The target was a DUF2285 domain-containing protein from Mesorhizobium, and the sequence used may cover just one domain of it: MPEIPPYEDSPPNVDAITDYDWRHRITYLRLFDAARDGADWREAVEIIFGFDVDAHPERAKRIYDSHLARARWMSEVGYRYLVQGRFVQ

The site was a largely helical surface, rich in aromatic and aliphatic side chains and bordered by two loops. The starting binder was a 125-residue nanobody: QVQLQESGGGLVQAGGSLRLSCAASGRIDGNYFIGWFRKAPGKEREFVAAISLEFGTTYYADSVKGRFAFSRDNAKNTVYLQMNSLKPEDTAVYYCVALNFDFTSGSEIKVSVYWGQGTQVTVSS

Predicted complex (target, then binder):
């Protein structure tokens, strides 16, 4: 499995793609796929982030929720750009 | 750079179907979207549909939901827009558009936009 890049408890929450997002694009895809397939969030955090959920359950939940929310935003970013006209030719 | 080729337009009677295709060639990296806009005489260019190639998520304008559907050929970077239950109001030139997010800049993400030449769809009553 690919090695996860260094990560924070939460990605930047801004309305633009960031360098953090680029470094973690595979992480986002894996989270998106896992959620779509109904995987247990604890298992997803342990497998995808290599994080010990039992040792730090509240932090694990923050990592999961924030990165999954960002992954969903990333799945929509092109649509947002298209409908908002936020691109330059 | 990316080049887009649309095909599948034509003349069809109301209630009929057409399948548009959009084939992308050239280098495609990162988070990539293919969409369709349409332009009818006297109207503004209108969003029709989009698909995230990486995530598989689809988006449709309300006016086409339930009638239009994406499919794709993963091997060829080609998406298809199946247009069913066509109405005279769907008459327009349909443009494929591709958005590519260039992440090589580090602190600034450049969005590159590529447009096809357009394909005419004419729906007669």
């Amino acid at each position: 499995m690919p090695e996860i890049p260094p990560y924070e408890d939460s990605p930047p929450n801004v309305d633009a793609i960031t360098d953090y997002d680029w470094r973690h694009r595979i992480t986002y895809l894996r989270l998106f796929d896992a959620a779509r397939d109904g995987a247990d969030w604890r298992e997803a955090v342990e497998i995808i982030f290599g994080f010990d959920v039992d040792a730090h359950p509240e932090r694990a939940k923050r990592i999961y929720d924030s990165h999954l929310a960002r992954a969903r935003w990333m799945s929509e970013v092109g649509y947002r750009y298209l409908v908002q006209g936020r691109f330059v030719q | 750079q990316v080049q887009l080729q649309e095909s599948g337009g034509g003349l069809v009677q109301a209630g009929g179907s057409l399948r548009l295709s959009c084939a992308a060639s050239g280098r495609i990296d990162g988070n990539y979207f293919i969409g369709w806009f349409r332009k009818a005489p006297g109207k503004e260019r209108e969003f029709v549909a989009a698909i995230s190639l990486e995530f598989g998520t689809t988006y449709y304008a309300d006016s086409v939901k339930g009638r239009f559907a994406f499919s794709r050929d993963n091997a060829k970077n080609t998406v298809y827009l199946q247009m069913n239950s066509l109405k005279p109001e769907d008459t327009a030139v349909y443009y494929c558009v591709a958005l590519n997010f260039d992440f090589t800049s580090g602190s600034e993400i450049k969005v590159s936009v590529y447009w096809g030449q357009g394909t005419q769809v004419t729906v007669s009553s």

All structures and binding outcomes here came from computational prediction, and none was measured in an experiment. Numbering runs sequentially along each chain, with no antibody scheme applied.

The target's helices contributed residues from D19 to R36 and from A71 to V83, and its loops added D15 to T18 and R86 to Q89. The nanobody met this site with all three CDRs and several framework aromatics. Each candidate was made from the working design, meaning the best one up to that point.

The F33I variant was predicted to reduce affinity sharply. In the binder's CDR1, F33 had rested on target S75, V77 and G78. With isoleucine there, the complex could not be modelled reliably, so no new contacts were available to explain the loss. The starting sequence remained the working design.

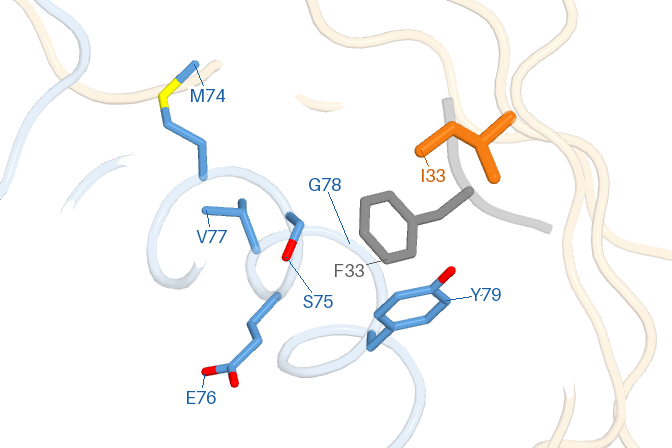
F33I is shown by target S75, V77 and G78, with the old side chain gray, the new one orange and target residues blue. Here and below, any dashes link polar atoms that lie close in one sampled model; the text goes by what most predictions agree on, which may be fewer bonds.

F55I pushed predicted binding far downward. The CDR2 phenylalanine had spanned target L29 and F32 on one side and M74 and S75 on the other. The variant found no convincing placement, perhaps because a shorter, branched side chain could not bridge that mostly hydrophobic patch.

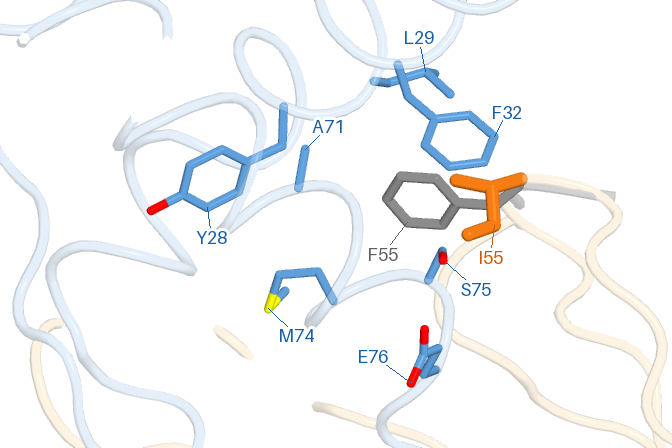
F55I is laid onto the earlier pose, among target L29, F32, M74 and S75.

Candidate F33R came out as strongly affinity-lowering in the prediction. The ring's packing on target S75, V77 and G78 gave way to an uncertain docking. Burying a long, charged side chain against that stretch of helix was probably costly.

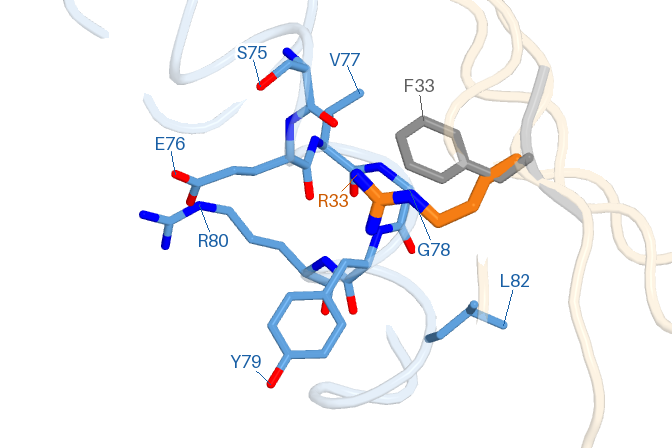
F33R is overlaid on the earlier pose, beside target S75, V77 and G78.

For the modelled complex, F55H+L99Y was a large affinity-reducing change. Binder F55 had covered the patch around target F32 and M74, while L99 in CDR3 had lain against target G78, Y81 and L82. Both edits added polarity to hydrophobic contacts, but no dependable arrangement emerged, and this candidate could not apportion the blame.

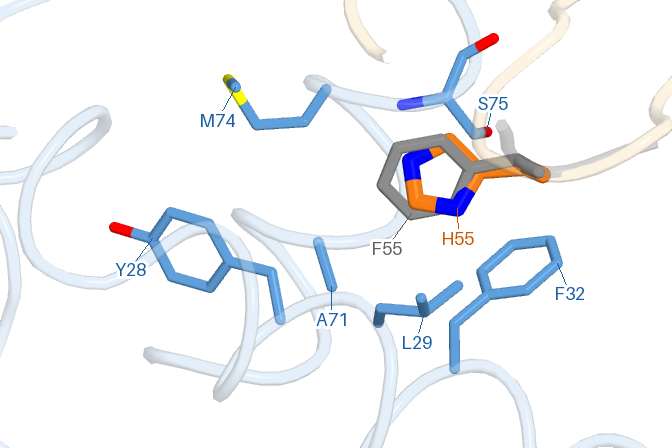
F55H is superimposed on the earlier pose, near target L29, F32 and M74.

F55V drove expected binding steeply down and left the binder's position unresolved. Valine kept the hydrophobic character but presumably lacked the reach to touch target L29, F32, M74 and S75 as the ring had.

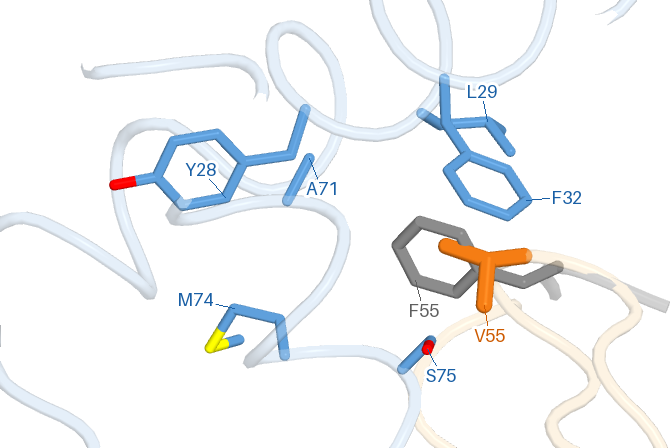
F55V is shown with target L29, F32, M74 and S75.

Variant G106W was computed to be affinity-lowering. The CDR3 glycine had only grazed target D19, and the tryptophan version could not be placed with confidence. A bulky ring may have crowded this polar edge, or the loop may have needed glycine's flexibility.

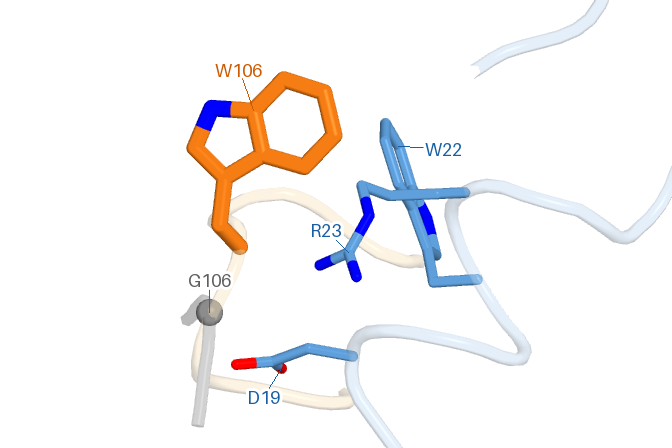
G106W is shown near target D19, W22 and R23.

Y59R was a roughly affinity-neutral change in the model. The framework tyrosine had hydrogen-bonded to the backbone of target S75 and leaned on E76 and Y79. Arginine kept the Y79 contact and formed a salt bridge with E76. Meanwhile binder T57 took over the bond to S75 and touched target F32, and binder E54 settled against target L29. The exchanges apparently balanced, and the edit was not kept.

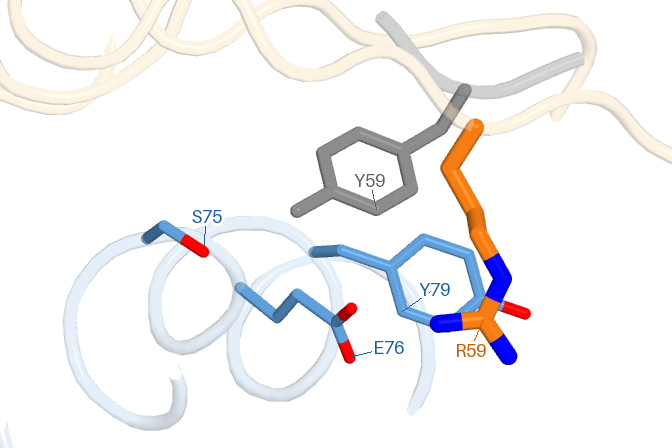
Y59R is shown alongside target S75, E76 and Y79.

F55T sent predicted binding far lower, with no trustworthy bound structure. Being small and partly polar, threonine was probably a poor substitute for the broad face that had covered target L29, F32 and M74.

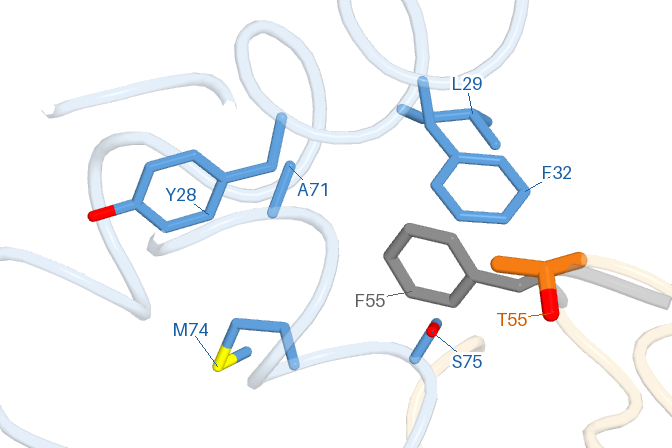
F55T is laid onto the earlier pose, by target L29, F32 and M74.

Candidate Y59L was predicted to be severely affinity-lowering, and its docking was uncertain. Tyrosine and arginine had each combined packing on target Y79 with a polar link to S75 or E76. Leucine's side chain could offer no such link, which may explain the difference.

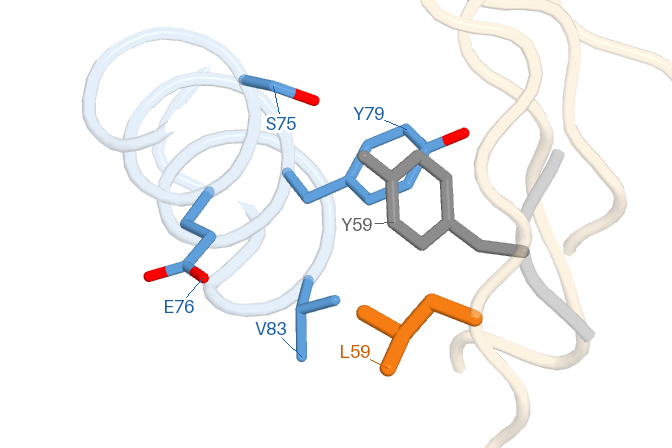
Y59L is shown with target S75, E76, Y79 and V83.

On its own, L99Y greatly reduced modelled affinity. Leucine had fitted against target G78, Y81 and L82, whereas the variant had no well-defined bound position. The larger, stiffer tyrosine probably lacked room there. The working design was still the starting nanobody.

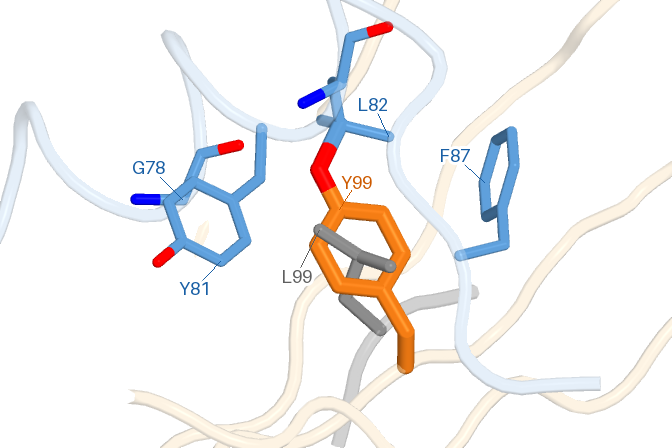
L99Y is shown among target G78, Y81, L82 and F87.

E54V+I109L pushed predicted binding upward and became the working design. Binder position 54 in CDR2 only brushed target L29 before and after, and position 109 in CDR3 stayed on target I17. The gains appeared nearby, where binder T57 met target F32 and binder F103 met target T18. Removing a charge beside a hydrophobic patch may have helped, as may reshaping the CDR3 side chain, but neither edit was tested alone.

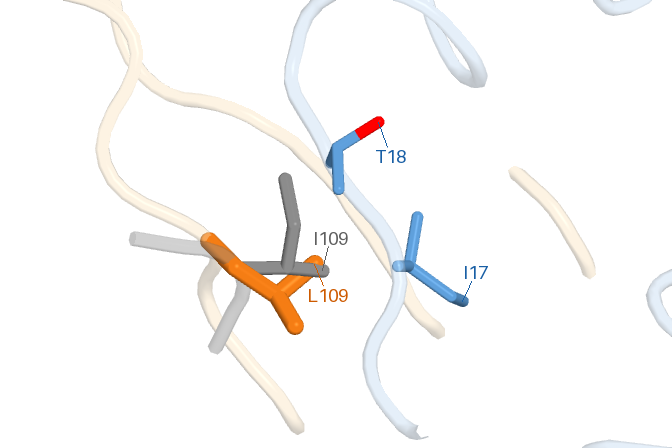
I109L is shown next to target I17 and T18.

Variant N31F+F55Q was computed to lower affinity drastically and was dropped. Binder N31 in CDR1 had lightly touched target I17, W22, M74 and V77, while F55 by now reached target Y28 as well as its earlier partners. No reliable complex resulted. A polar glutamine at 55 would fit the previous losses there, although the added bulk at 31 could also have contributed.

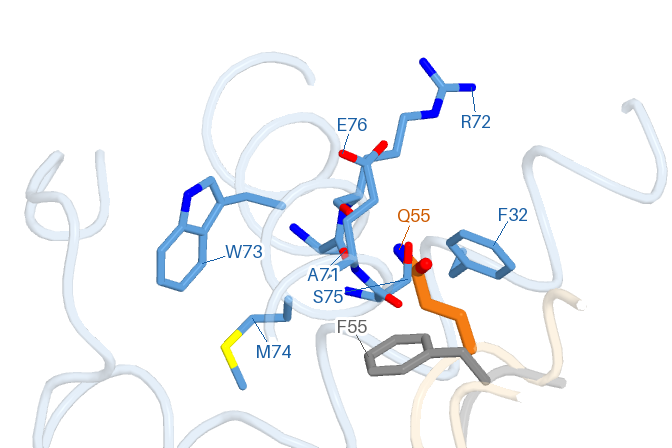
F55Q is overlaid on the earlier pose, near target F32, M74 and S75.

For the modelled complex, F33V was an affinity-enhancing change, and it was carried forward. Valine kept only target G78 of the ring's former partners. Its neighbour, binder Y32, now hydrogen-bonded to the backbone of target M74 and lay against V77 and G78, while binder L99, F101 and F103 each gave up some packing. The smaller residue may have let CDR1 reseat. The contacts did not explain why the similar isoleucine had fared so differently, though it had been tried without E54V+I109L.

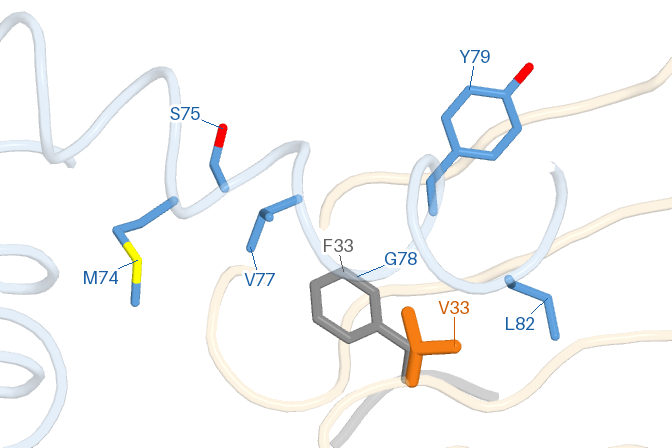
F33V is shown with target M74, S75, V77 and G78.

L99I+F103Y moved expected binding downward and was not kept. Isoleucine at 99 held on to target L82 and F87 but lost Y81. Tyrosine at 103, also in CDR3, stayed on target D19 and W22, adding a backbone hydrogen bond to W22 but losing T18. Binder F55 gained a backbone hydrogen bond to target R36, while binder Y32 lost its new contacts. The losses seemingly outweighed the added bonds, though either edit could have been responsible.

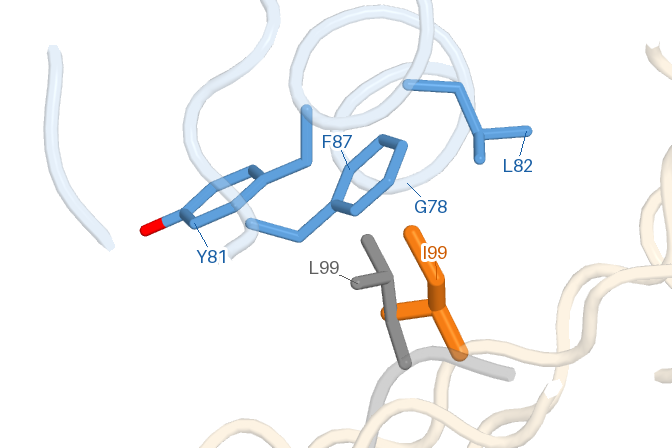
L99I is shown among target G78, Y81, L82 and F87.

Candidate F103R was predicted to be affinity-enhancing and became the working design. Phenylalanine had rested on target T18, D19 and W22. Arginine still lay against W22 and made a salt bridge with D19, a plausible match for an acid beside an aromatic ring. The binder also shifted: its N31 replaced Y32 in bonding to the target M74 backbone, and its framework F37 and F47 reached target F87 and L82, respectively. The salt bridge may therefore have been only part of the gain.

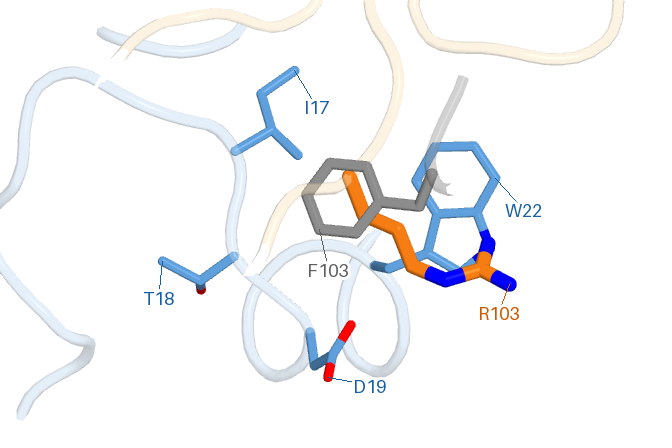
F103R is shown by target T18, D19 and W22, with the old binder laid onto the new pose.

D102E+S107G reduced computed affinity and was set aside. In CDR3, D102 had skimmed target I17 and W22, and S107 had skimmed target D15 and A16. Neither replacement kept a steady contact. The binder moved, returning the M74 bond from N31 to Y32 and undoing the recent framework gains. These peripheral residues may have helped shape the loop, but their effects could not be separated.

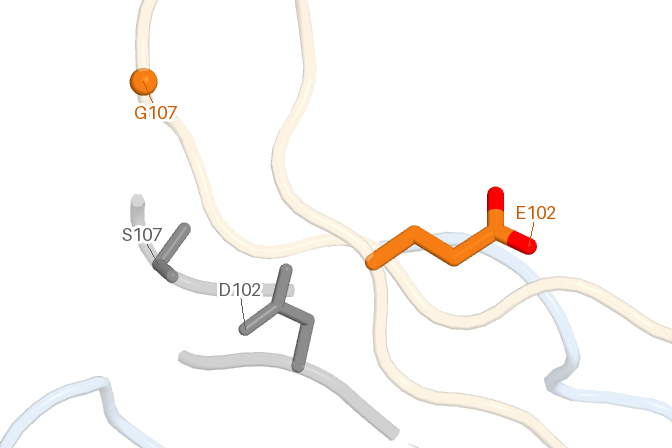
D102E+S107G is shown with the old binder laid onto the new pose and no target residue close enough to draw.

The best design overall carried F33V+E54V+F103R+I109L. It was predicted to bind far better than the start, with moderate confidence in its interface. Its sequence was: QVQLQESGGGLVQAGGSLRLSCAASGRIDGNYVIGWFRKAPGKEREFVAAISLVFGTTYYADSVKGRFAFSRDNAKNTVYLQMNSLKPEDTAVYYCVALNFDRTSGSELKVSVYWGQGTQVTVSS

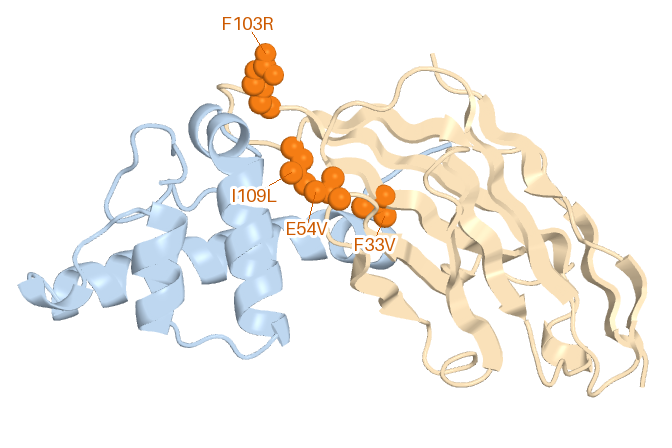
The whole final complex is shown with the target pale blue, the binder pale orange and the side chains that differ from the start as orange spheres.

Taken together, the predictions favored a hydrophobic core with polar links at its edges. The clearest preference was for phenylalanine at binder position 55, spanning target Y28, L29, F32, M74 and S75. Leucine suited position 99 against target G78, Y81 and L82, and binder F101, F37, F47 and W115 supplied aromatic packing along the target from V77 to F87. Position 59 appeared to need both reach and a polar tip, as in tyrosine or arginine, and position 103 did best with arginine against target D19 and W22. Valine was favored at 33 once V54 and L109 were present, and L109 ultimately lay against target D15, A16, W73, V77 and Y81.

The predictions argued against smaller or polar residues at binder position 55, isoleucine or arginine at 33 in the starting background, leucine at 59, tyrosine at 99 and tryptophan at 106. They also favored caution with CDR3 residues that hardly touched the target, since edits there could still lower expected binding.